# Editing a minibinder against a Gimesia sigma factor

The target is a sigma-70 family RNA polymerase sigma factor from Gimesia.

Target sequence: MSVSVRLLISQFTTIGDGMNDESEIPLSDDEFLELIQKCQAGDPMAGEEFFRRYNPHLKRCIRRYLTSPALRVIYDSNDIMNSVLRRFWGRKEDITFSNFLEFQAYMSQIVQNRIKQANIKLCNELSARRKLNGAGDELRDISENELAQELIIRVRENLTEEEWKLFEEVKLKNKSFVEIAAKSEVGEDAIRKRFNKIYEKIKIRVGVDDLL

Starting binder sequence: MTLEEAARAYYKEKGGPMNFFQAYFYVYEYLTEELGIPSSEASEKAFSFARFYAEAWKEEEEKRKNQ

In silico complex, binder last:
């Protein structure tokens, strides 16, 4: 494996080619099944088409289930999307679907399972941290909502008012950098760079990496 | 070197038939797991990389058909 290719990729500045710029004509069930079969056979052009056509639907599905504020501190819809896609396309055995709705139901189940497991892991880690920080000998079960509020408060304490507003729009309100830039005097790249600095600050000061 | 040039070099090194998702996750996982880049930025770079990879594959398929 070429290490130099990896190093060059890490230094590359994205030109903003998100390529979700329009809705495409819906596929018939037969066309969709053929697309899936081509992806399973390894056709890279079919993979690109699948990603382009299905990605917006998958993100909407994730947004419907990823409602916990604490999870949104740790994950965004892209984190969950990529975990789901990795699980589905990483399988060695192909799955056959009769139509789009069957495929959608299957993917929705993967999404829900992933979010459920992430929530369980996060709550267990936050409870364990609370015990290690001397929360008392007789700990009551802390609700997921209480743990989420403690995490959000710690994040807010480490940000300026302006930084908090951007963090809230991205992580809690799930707005894209394009949407945020449209309402501001700065471009999408500037918004992205500001958010990345905020996210790195939170990872260090709040210890988000230690939780996951 | 541009992202397109890196993707085409990777295709040449791998010798085809790596699919779109393999190329995508090769980059995505490196950027997120080793470099800590947020998933939205990593997704954009990984998609662009995999798209250029798929274009290299398409060009080789066209050459094969012209023989």
């Amino acid at each position: 494996m070429s290490v130099s290719v990896r190093l060059l990729i890490s230094q590359f500045t994205t030109i903003g080619d998100g390529m979700n710029d329009e809705s495409e004509i819906p596929l018939s069930d037969d066309e969709f099944l053929e697309l899936i079969q081509k992806c399973q056979a390894g056709d890279p052009m079919a993979g690109e088409e699948f990603f382009r056509r299905y990605n917006p639907h998958l993100k909407r599905c994730i947004r419907r289930y990823l409602t916990s504020p604490a999870l949104r501190v740790i994950y965004d819809s892209n984190d969950i999307m990529n975990s789901v896609l990795r699980r589905f396309w990483g399988r060695k055995e192909d799955i056959t679907f009769s139509n789009f709705l069957e495929f959608q139901a299957y993917m929705s189940q993967i999404v829900q399972n992933r979010i459920k497991q992430a929530n369980i892991k996060l709550c267990n880690e936050l409870s364990a941290r609370r015990k290690l920080n001397g929360a008392g000998d007789e700990l009551r079960d802390i609700s997921e909502n209480e743990l989420a509020q403690e995490l959000i408060i710690r994040v807010r304490e480490n940000l300026t008012e302006e930084e908090w507003k951007l963090f809230e729009e991205v992580k809690l309100k799930n707005k894209s950098f394009v949407e945020i830039a449209a309402k501001s005097e700065v471009g999408e790249d500037a918004i992205r760079k500001r958010f990345n600095k905020i996210y790195e600050k939170i990872k260090i000061r709040v210890g988000v990496d230690d939780l996951l | 070197m541009t992202l397109e040039e890196a993707a085409r070099a990777y295709y040449k090194e791998k010798g085809g038939p790596m699919n779109f998702f393999q190329a995508y996750f090769y980059v995505y996982e490196y950027l997120t797991e080793e470099l800590g880049i947020p998933s939205s930025e990593a997704s954009e770079k990984a998609f662009s990389f995999a798209r250029f990879y798929a274009e290299a594959w398409k060009e080789e398929e066209e050459k094969r058909k012209n023989q």

Every structure here is computed, and every outcome comes from comparing predicted interfaces rather than from measurement.

## Round 1: K45L

The binder's K45, in helix 3, hydrogen-bonds to the backbone of target F12 and rests against target T14. K45L: keep or toss, binding-wise?

Result: Either. Predicted binding is about the same, and the starting design remains the baseline. Leucine gives up the hydrogen bond but leans on F12, perhaps an even trade.

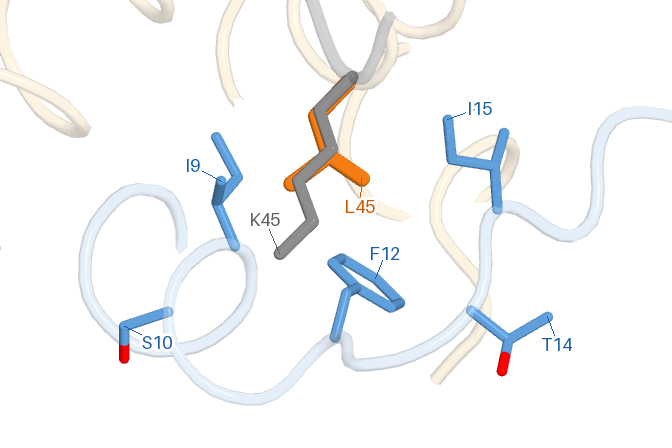
K45L near target F12 and T14, with the old side chain in gray, the new one in orange and target residues in blue. Dashes in these pictures mark polar contacts in a single prediction; the text follows the consensus of the predictions, so the two can differ.

## Round 2: Y26P and F47Y

The binder's Y26, in helix 2, touches target M1 and R6, while its F47, in helix 3, meets target M19, E48 and F51. Do Y26P and F47Y together weaken or strengthen binding?

Result: They strengthen predicted binding, and both enter the baseline. Y47 keeps the old ring's partners and adds a hydrogen bond to E48. P26 only grazes M1, which binder Y30 now reaches. The new bond may help, but neither edit can be credited alone.

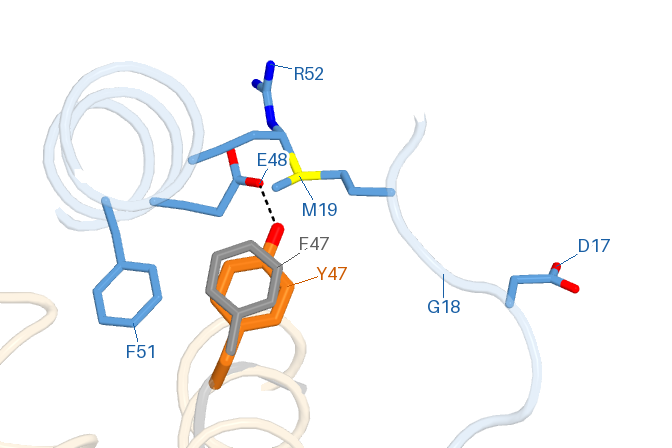
F47Y with target M19, E48 and F51.

## Round 3: N19P

The binder's N19, in the loop before helix 2, only brushes target C39 and G42. True or false: N19P makes the design a weaker binder.

Result: False. It is predicted to bind more strongly, and N19P joins the baseline. Proline settles against target G42 and W89, and binder F21 gains contact with target C39 and L85. The rigid ring probably steadies the loop and its aromatic neighbors.

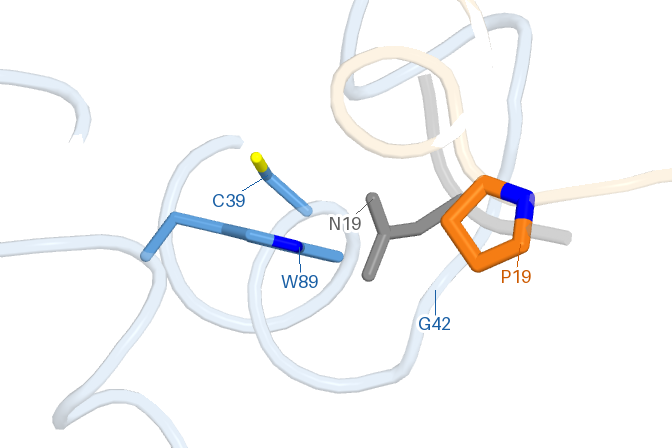
N19P with target C39, G42 and W89.

## Round 4: P17K and K45L

The binder's loop residue P17 grazes target P44. Its K45 now touches target F12 and T14 and hydrogen-bonds to T14. P17K with K45L: keep or toss?

Result: Toss; predicted binding worsens. K17 finds no lasting partner, and L45 shifts to target I15, giving up the hydrogen bond. Either edit could be responsible.

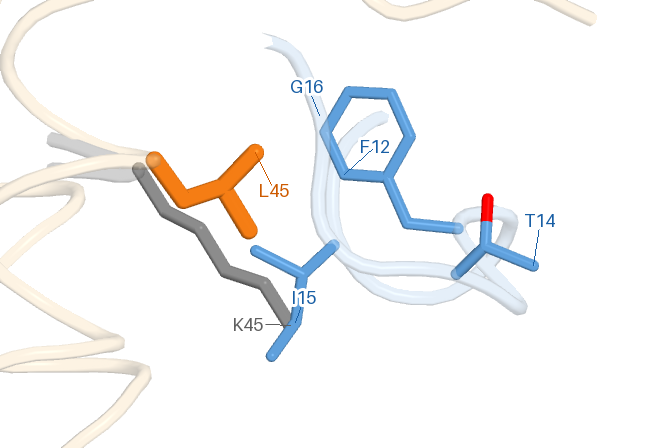
K45L with target F12, T14 and I15.

## Round 5: K45L

Here the binder's K45, with its hydrogen bond to target T14, is changed alone. Does K45L weaken or strengthen binding on this baseline?

Result: It weakens predicted binding sharply and is discarded. L45 touches only target F12. Farther away, binder P19 loses target G42 and W89, and binder F20 loses target P44. The same edit was neutral in round 1, so lysine's value seems to depend on the surrounding design. The contacts don't explain why it does worse alone than with P17K.

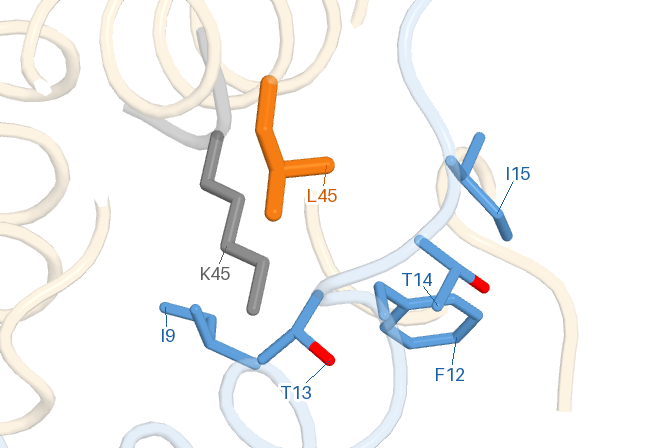
K45L with target F12, T13, T14 and I15.

## Round 6: P17K

The binder's P17 has just its faint contact with target P44. True or false: P17K on its own weakens binding.

Result: True, predicted binding weakens, and P17 stays. Lysine makes no consistent contact, while binder P19 loses target W89 and binder F21 loses target L85. This proline probably serves by shaping the loop.

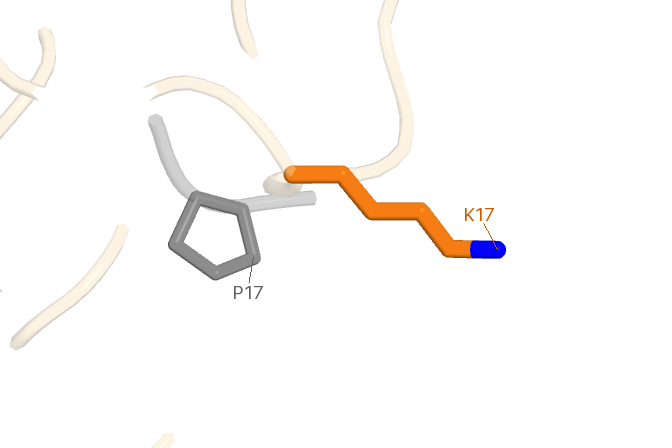
P17K, with the old binder laid onto the new pose and no target residue close enough to draw.

## Round 7: S40N

The binder's S40, in helix 3, lies at the fringe of target N78 and N196. S40N: keep or toss?

Result: Either. Predicted binding holds level, and the baseline keeps serine. Asparagine merely skims N78, so this edge position seems to contribute little with either polar side chain.

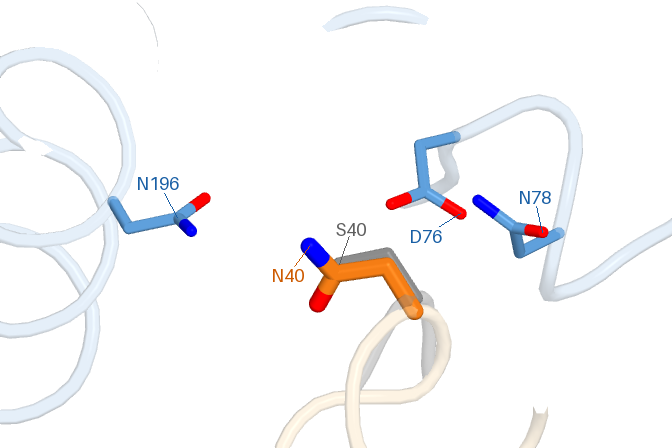
S40N with target D76, N78 and N196.

## Round 8: F20A

The binder's F20, early in helix 2, lies against target P44, G47, E48 and F51. Does F20A weaken or strengthen binding?

Result: It greatly weakens predicted binding and is dropped. The model can no longer place the binder with confidence, so new contacts cannot be read. A methyl group presumably cannot cover the surface that the ring did.

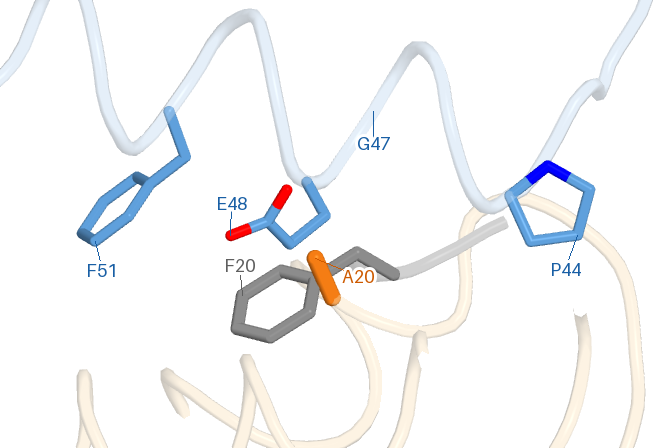
F20A with target P44, G47, E48 and F51.

## Round 9: P19H and S48K

The binder's P19 touches target G42 and W89, and its S48, in helix 3, hydrogen-bonds to target D17. True or false: P19H with S48K makes a weaker binder.

Result: True, the prediction is weaker, and neither edit is kept. H19 retains W89 and hydrogen-bonds to the backbone of target C39, but binder F21 loses target C39 and L85. K48 hardly reaches D17 despite their opposite charges. A looser loop or the lost serine bond could each be the cause.

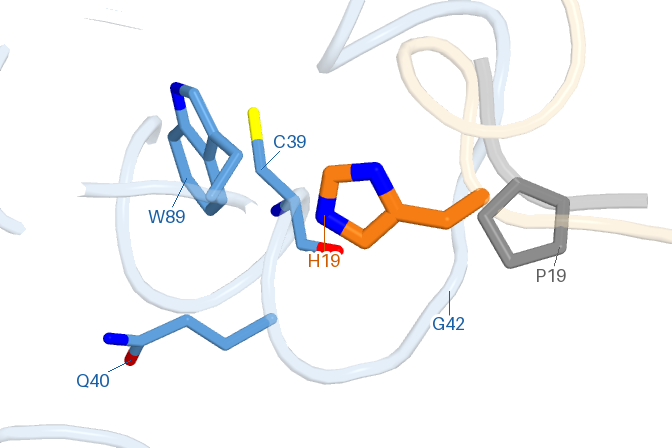
P19H with target C39, G42 and W89.

## Round 10: F52I

The binder's F52, in helix 3, makes only glancing contact with target D17. F52I: keep or toss?

Result: Toss; modelled binding declines. Isoleucine has no stable contact with the target, and binder F20 slips off target P44. These small changes explain little, though the ring may support the binder's own fold.

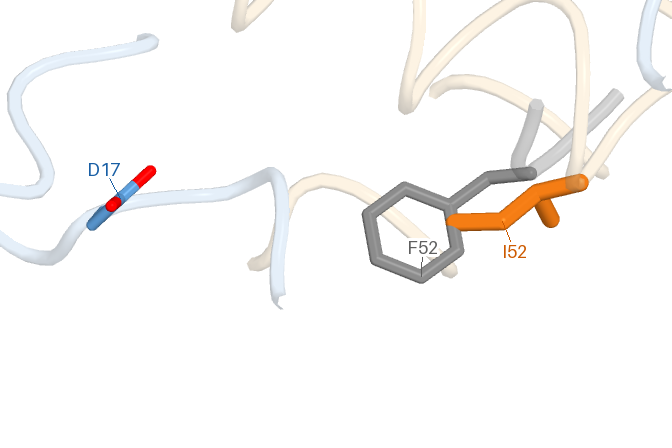
F52I with target D17.

## Round 11: A23V

The binder's A23, in helix 2, has no regular contact with the target. Does A23V weaken or strengthen binding?

Result: It strengthens predicted binding and is carried into the baseline. Valine also stays clear of the target, but binder Y30 gains a hydrogen bond to the backbone of target R6, while binder F20 loses target P44. The effect looks indirect, perhaps from extra bulk adjusting how helix 2 sits.

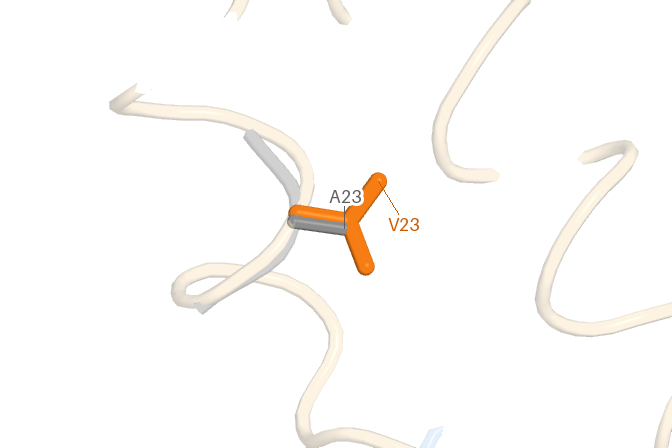
A23V, with no target residue close enough to draw.

## Round 12: P19E

The binder's P19 still nestles against target G42 and W89. True or false: P19E makes the design a weaker binder.

Result: True, it is expected to bind less well, so proline remains. Glutamate reaches the same partners, but binder F21 loses target L85 and binder A54 loses target P44. With asparagine also inferior here, proline's stiffness is a likely advantage.

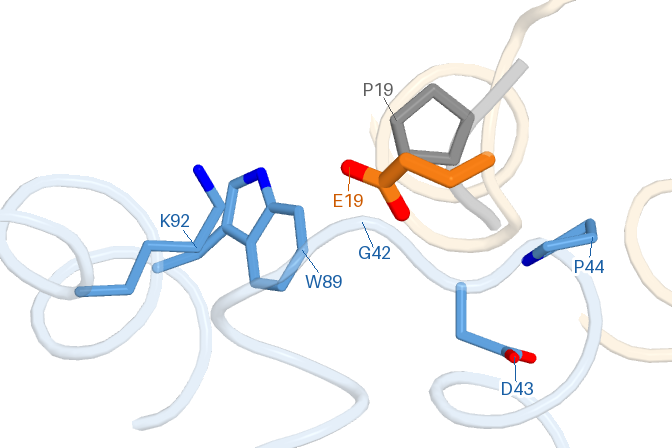
P19E with target G42, D43, W89 and K92.

## Round 13: E13Q

The binder's E13, in helix 1, hydrogen-bonds to target S2 and S4. E13Q: keep or toss?

Result: Either. Predicted binding hardly moves, and the baseline is unchanged. Glutamine only brushes S2, and binder Y30 loses its bond to the backbone of target R6. These hydrogen bonds appear dispensable, possibly because water can replace them.

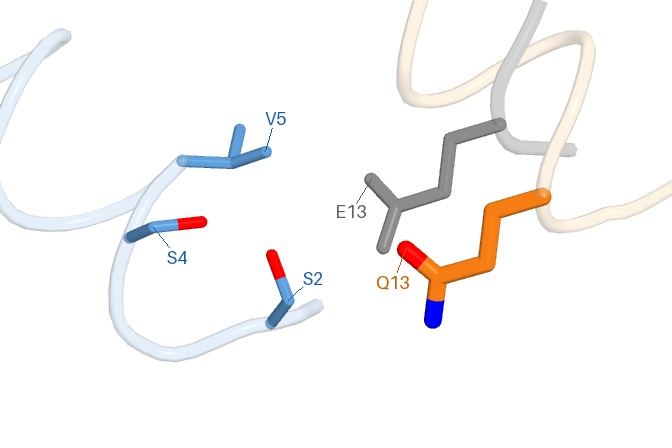
E13Q with target S2, S4 and V5.

## Round 14: F21M

The binder's F21, in helix 2, fills a hydrophobic pocket formed by target C39, F50, F51, L85 and W89. Does F21M weaken or strengthen binding?

Result: It weakens computed binding and is set aside. Methionine holds F51, L85 and W89 but misses C39 and F50, and binder P19 loses W89. A flexible chain probably fills this pocket less fully than a flat ring.

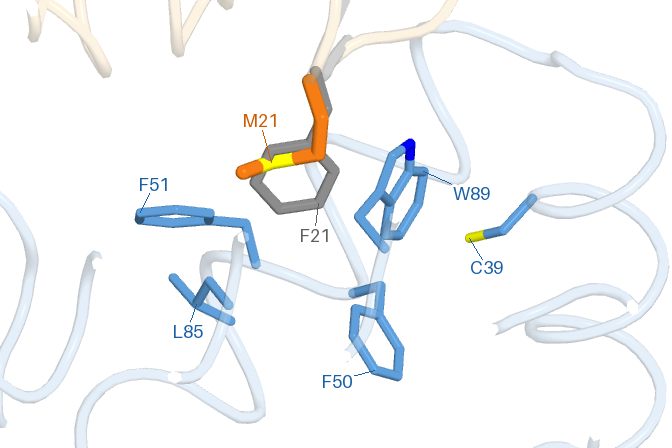
F21M with target C39, F50, F51, L85 and W89.

## Round 15: F21L

The binder's F21 again starts among target C39, F50, F51, L85 and W89. True or false: F21L weakens binding.

Result: True, predicted binding falls, and phenylalanine stays. Leucine reaches only F51 and W89, and a salt bridge gained between binder R51 and target D17 does not make up for it. As with methionine, hydrophobicity seems insufficient without the ring's size and shape.

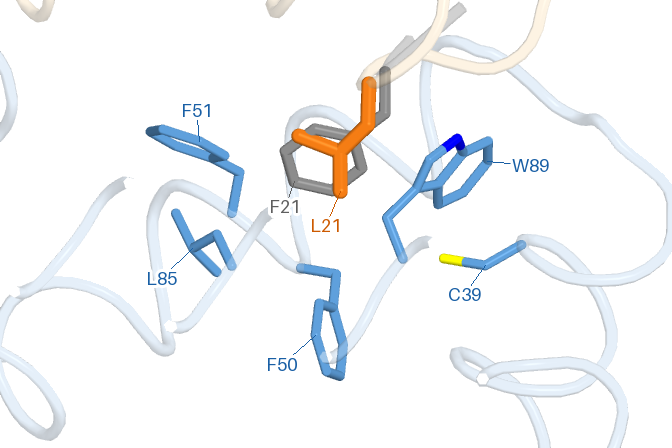
F21L with target C39, F50, F51, L85 and W89.

## Round 16: F25W

The binder's F25, a turn further along helix 2, sits against target L85, R86 and W89. F25W: keep or toss?

Result: Toss; predicted binding becomes much worse. Tryptophan keeps L85 and R86 but trades W89 for target N82. Binder P19, F21 and L31 also lose target W89, C39 and I9, respectively. The larger ring likely nudges the whole helix out of place.

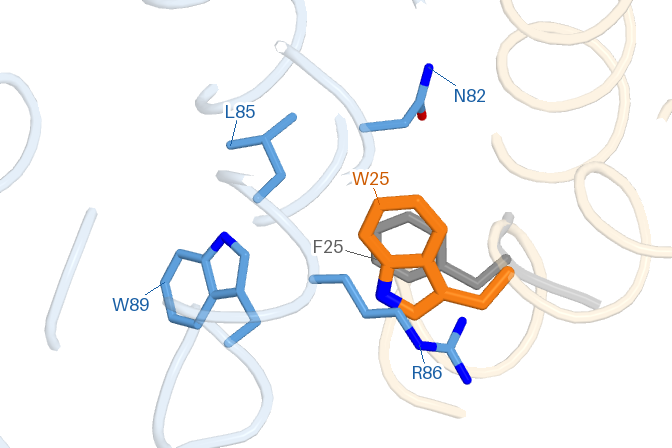
F25W with target N82, L85, R86 and W89.

## Round 17: F20H

The binder's F20 now covers target G47, E48 and F51. Does F20H weaken or strengthen binding?

Result: It weakens predicted binding severely, and F20 is retained. Histidine touches the same residues, yet binder P19 loses target W89 and binder F21 loses target C39 and L85. Taken with F20A, this suggests that the site needs a large nonpolar face, which the smaller, polar ring cannot supply.

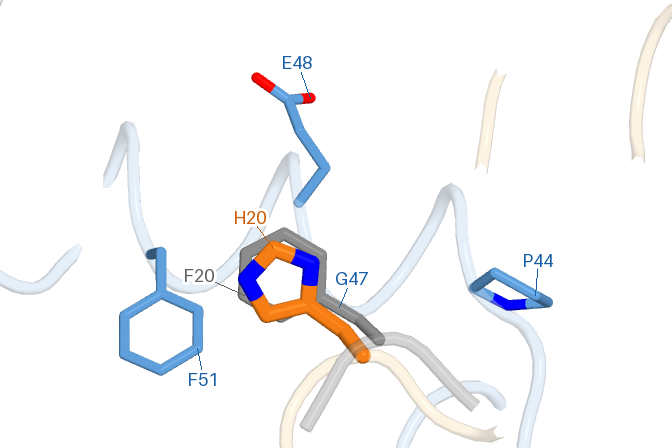
F20H with target G47, E48 and F51.

## Round 18: R51Q

The binder's R51, in helix 3, lies alongside target E48. True or false: R51Q makes the design a weaker binder.

Result: True, modelled binding is weaker, and arginine stays. Glutamine keeps the contact and even hydrogen-bonds to E48, while binder L31 loses target I9. Arginine's positive charge may suit the acidic surroundings of target E48 and D17 better than a neutral hydrogen bond does.

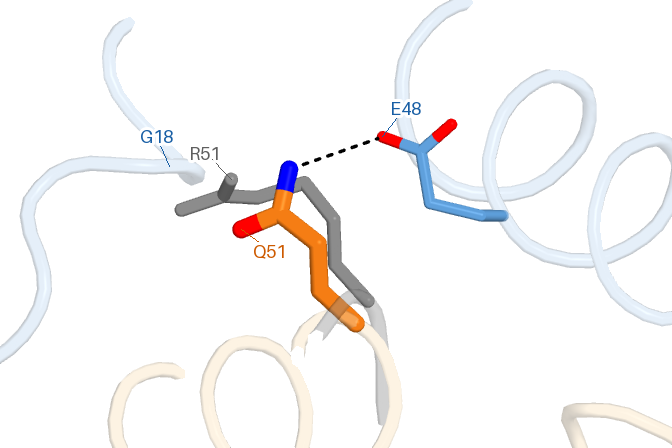
R51Q with target G18 and E48.

## The final design

The best design is the baseline from round 11, carrying N19P, A23V, Y26P and F47Y. It is predicted to bind far better than the starting design, with a confidently modelled interface.

Final binder sequence: MTLEEAARAYYKEKGGPMPFFQVYFPVYEYLTEELGIPSSEASEKAYSFARFYAEAWKEEEEKRKNQ

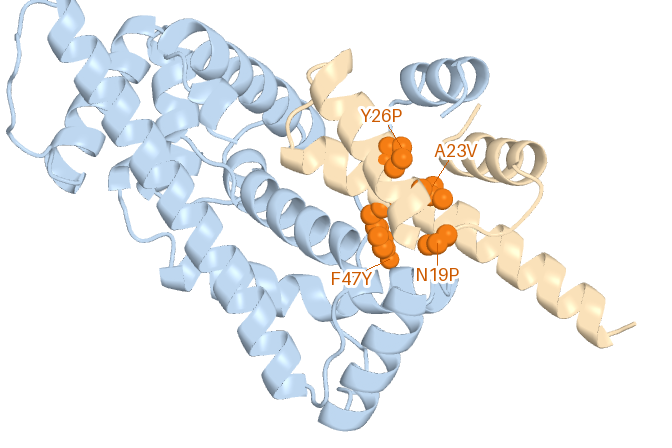
The whole final complex, with the target in pale blue, the binder in pale orange and side chains that differ from the start as orange spheres.

## What this target wants

The predictions favor a core of phenylalanines on binder helix 2: F20 over target G47, E48 and F51, F21 in the pocket of target C39, F50, F51, L85 and W89, and F25 against target L85, R86 and W89. They disfavor a small or polar residue at 20, methionine or leucine at 21, and tryptophan at 25.

Behind that core, they favor residues that probably hold the binder in shape: prolines at 17 and 19, valine at 23 and phenylalanine at 52. Little direct contact does not make a position free to change.

On helix 3, the models prefer lysine to leucine at 45, near target T14, once the other gains are in place, and arginine to glutamine at 51, beside target E48. Binder Y47, which hydrogen-bonds to E48, is favored together with P26, though their shares are unknown. Binder positions 13 and 40 tolerate the similar polar residues tried.

The final model also has binder Y24 hydrogen-bonding to target N82, and binder E29 and E34 forming salt bridges with target R86 and R6, all untested by edits. Above all, the predictions argue against disturbing the fit of binder P19 and F21 around target W89 and L85, which slips in many of the weaker designs.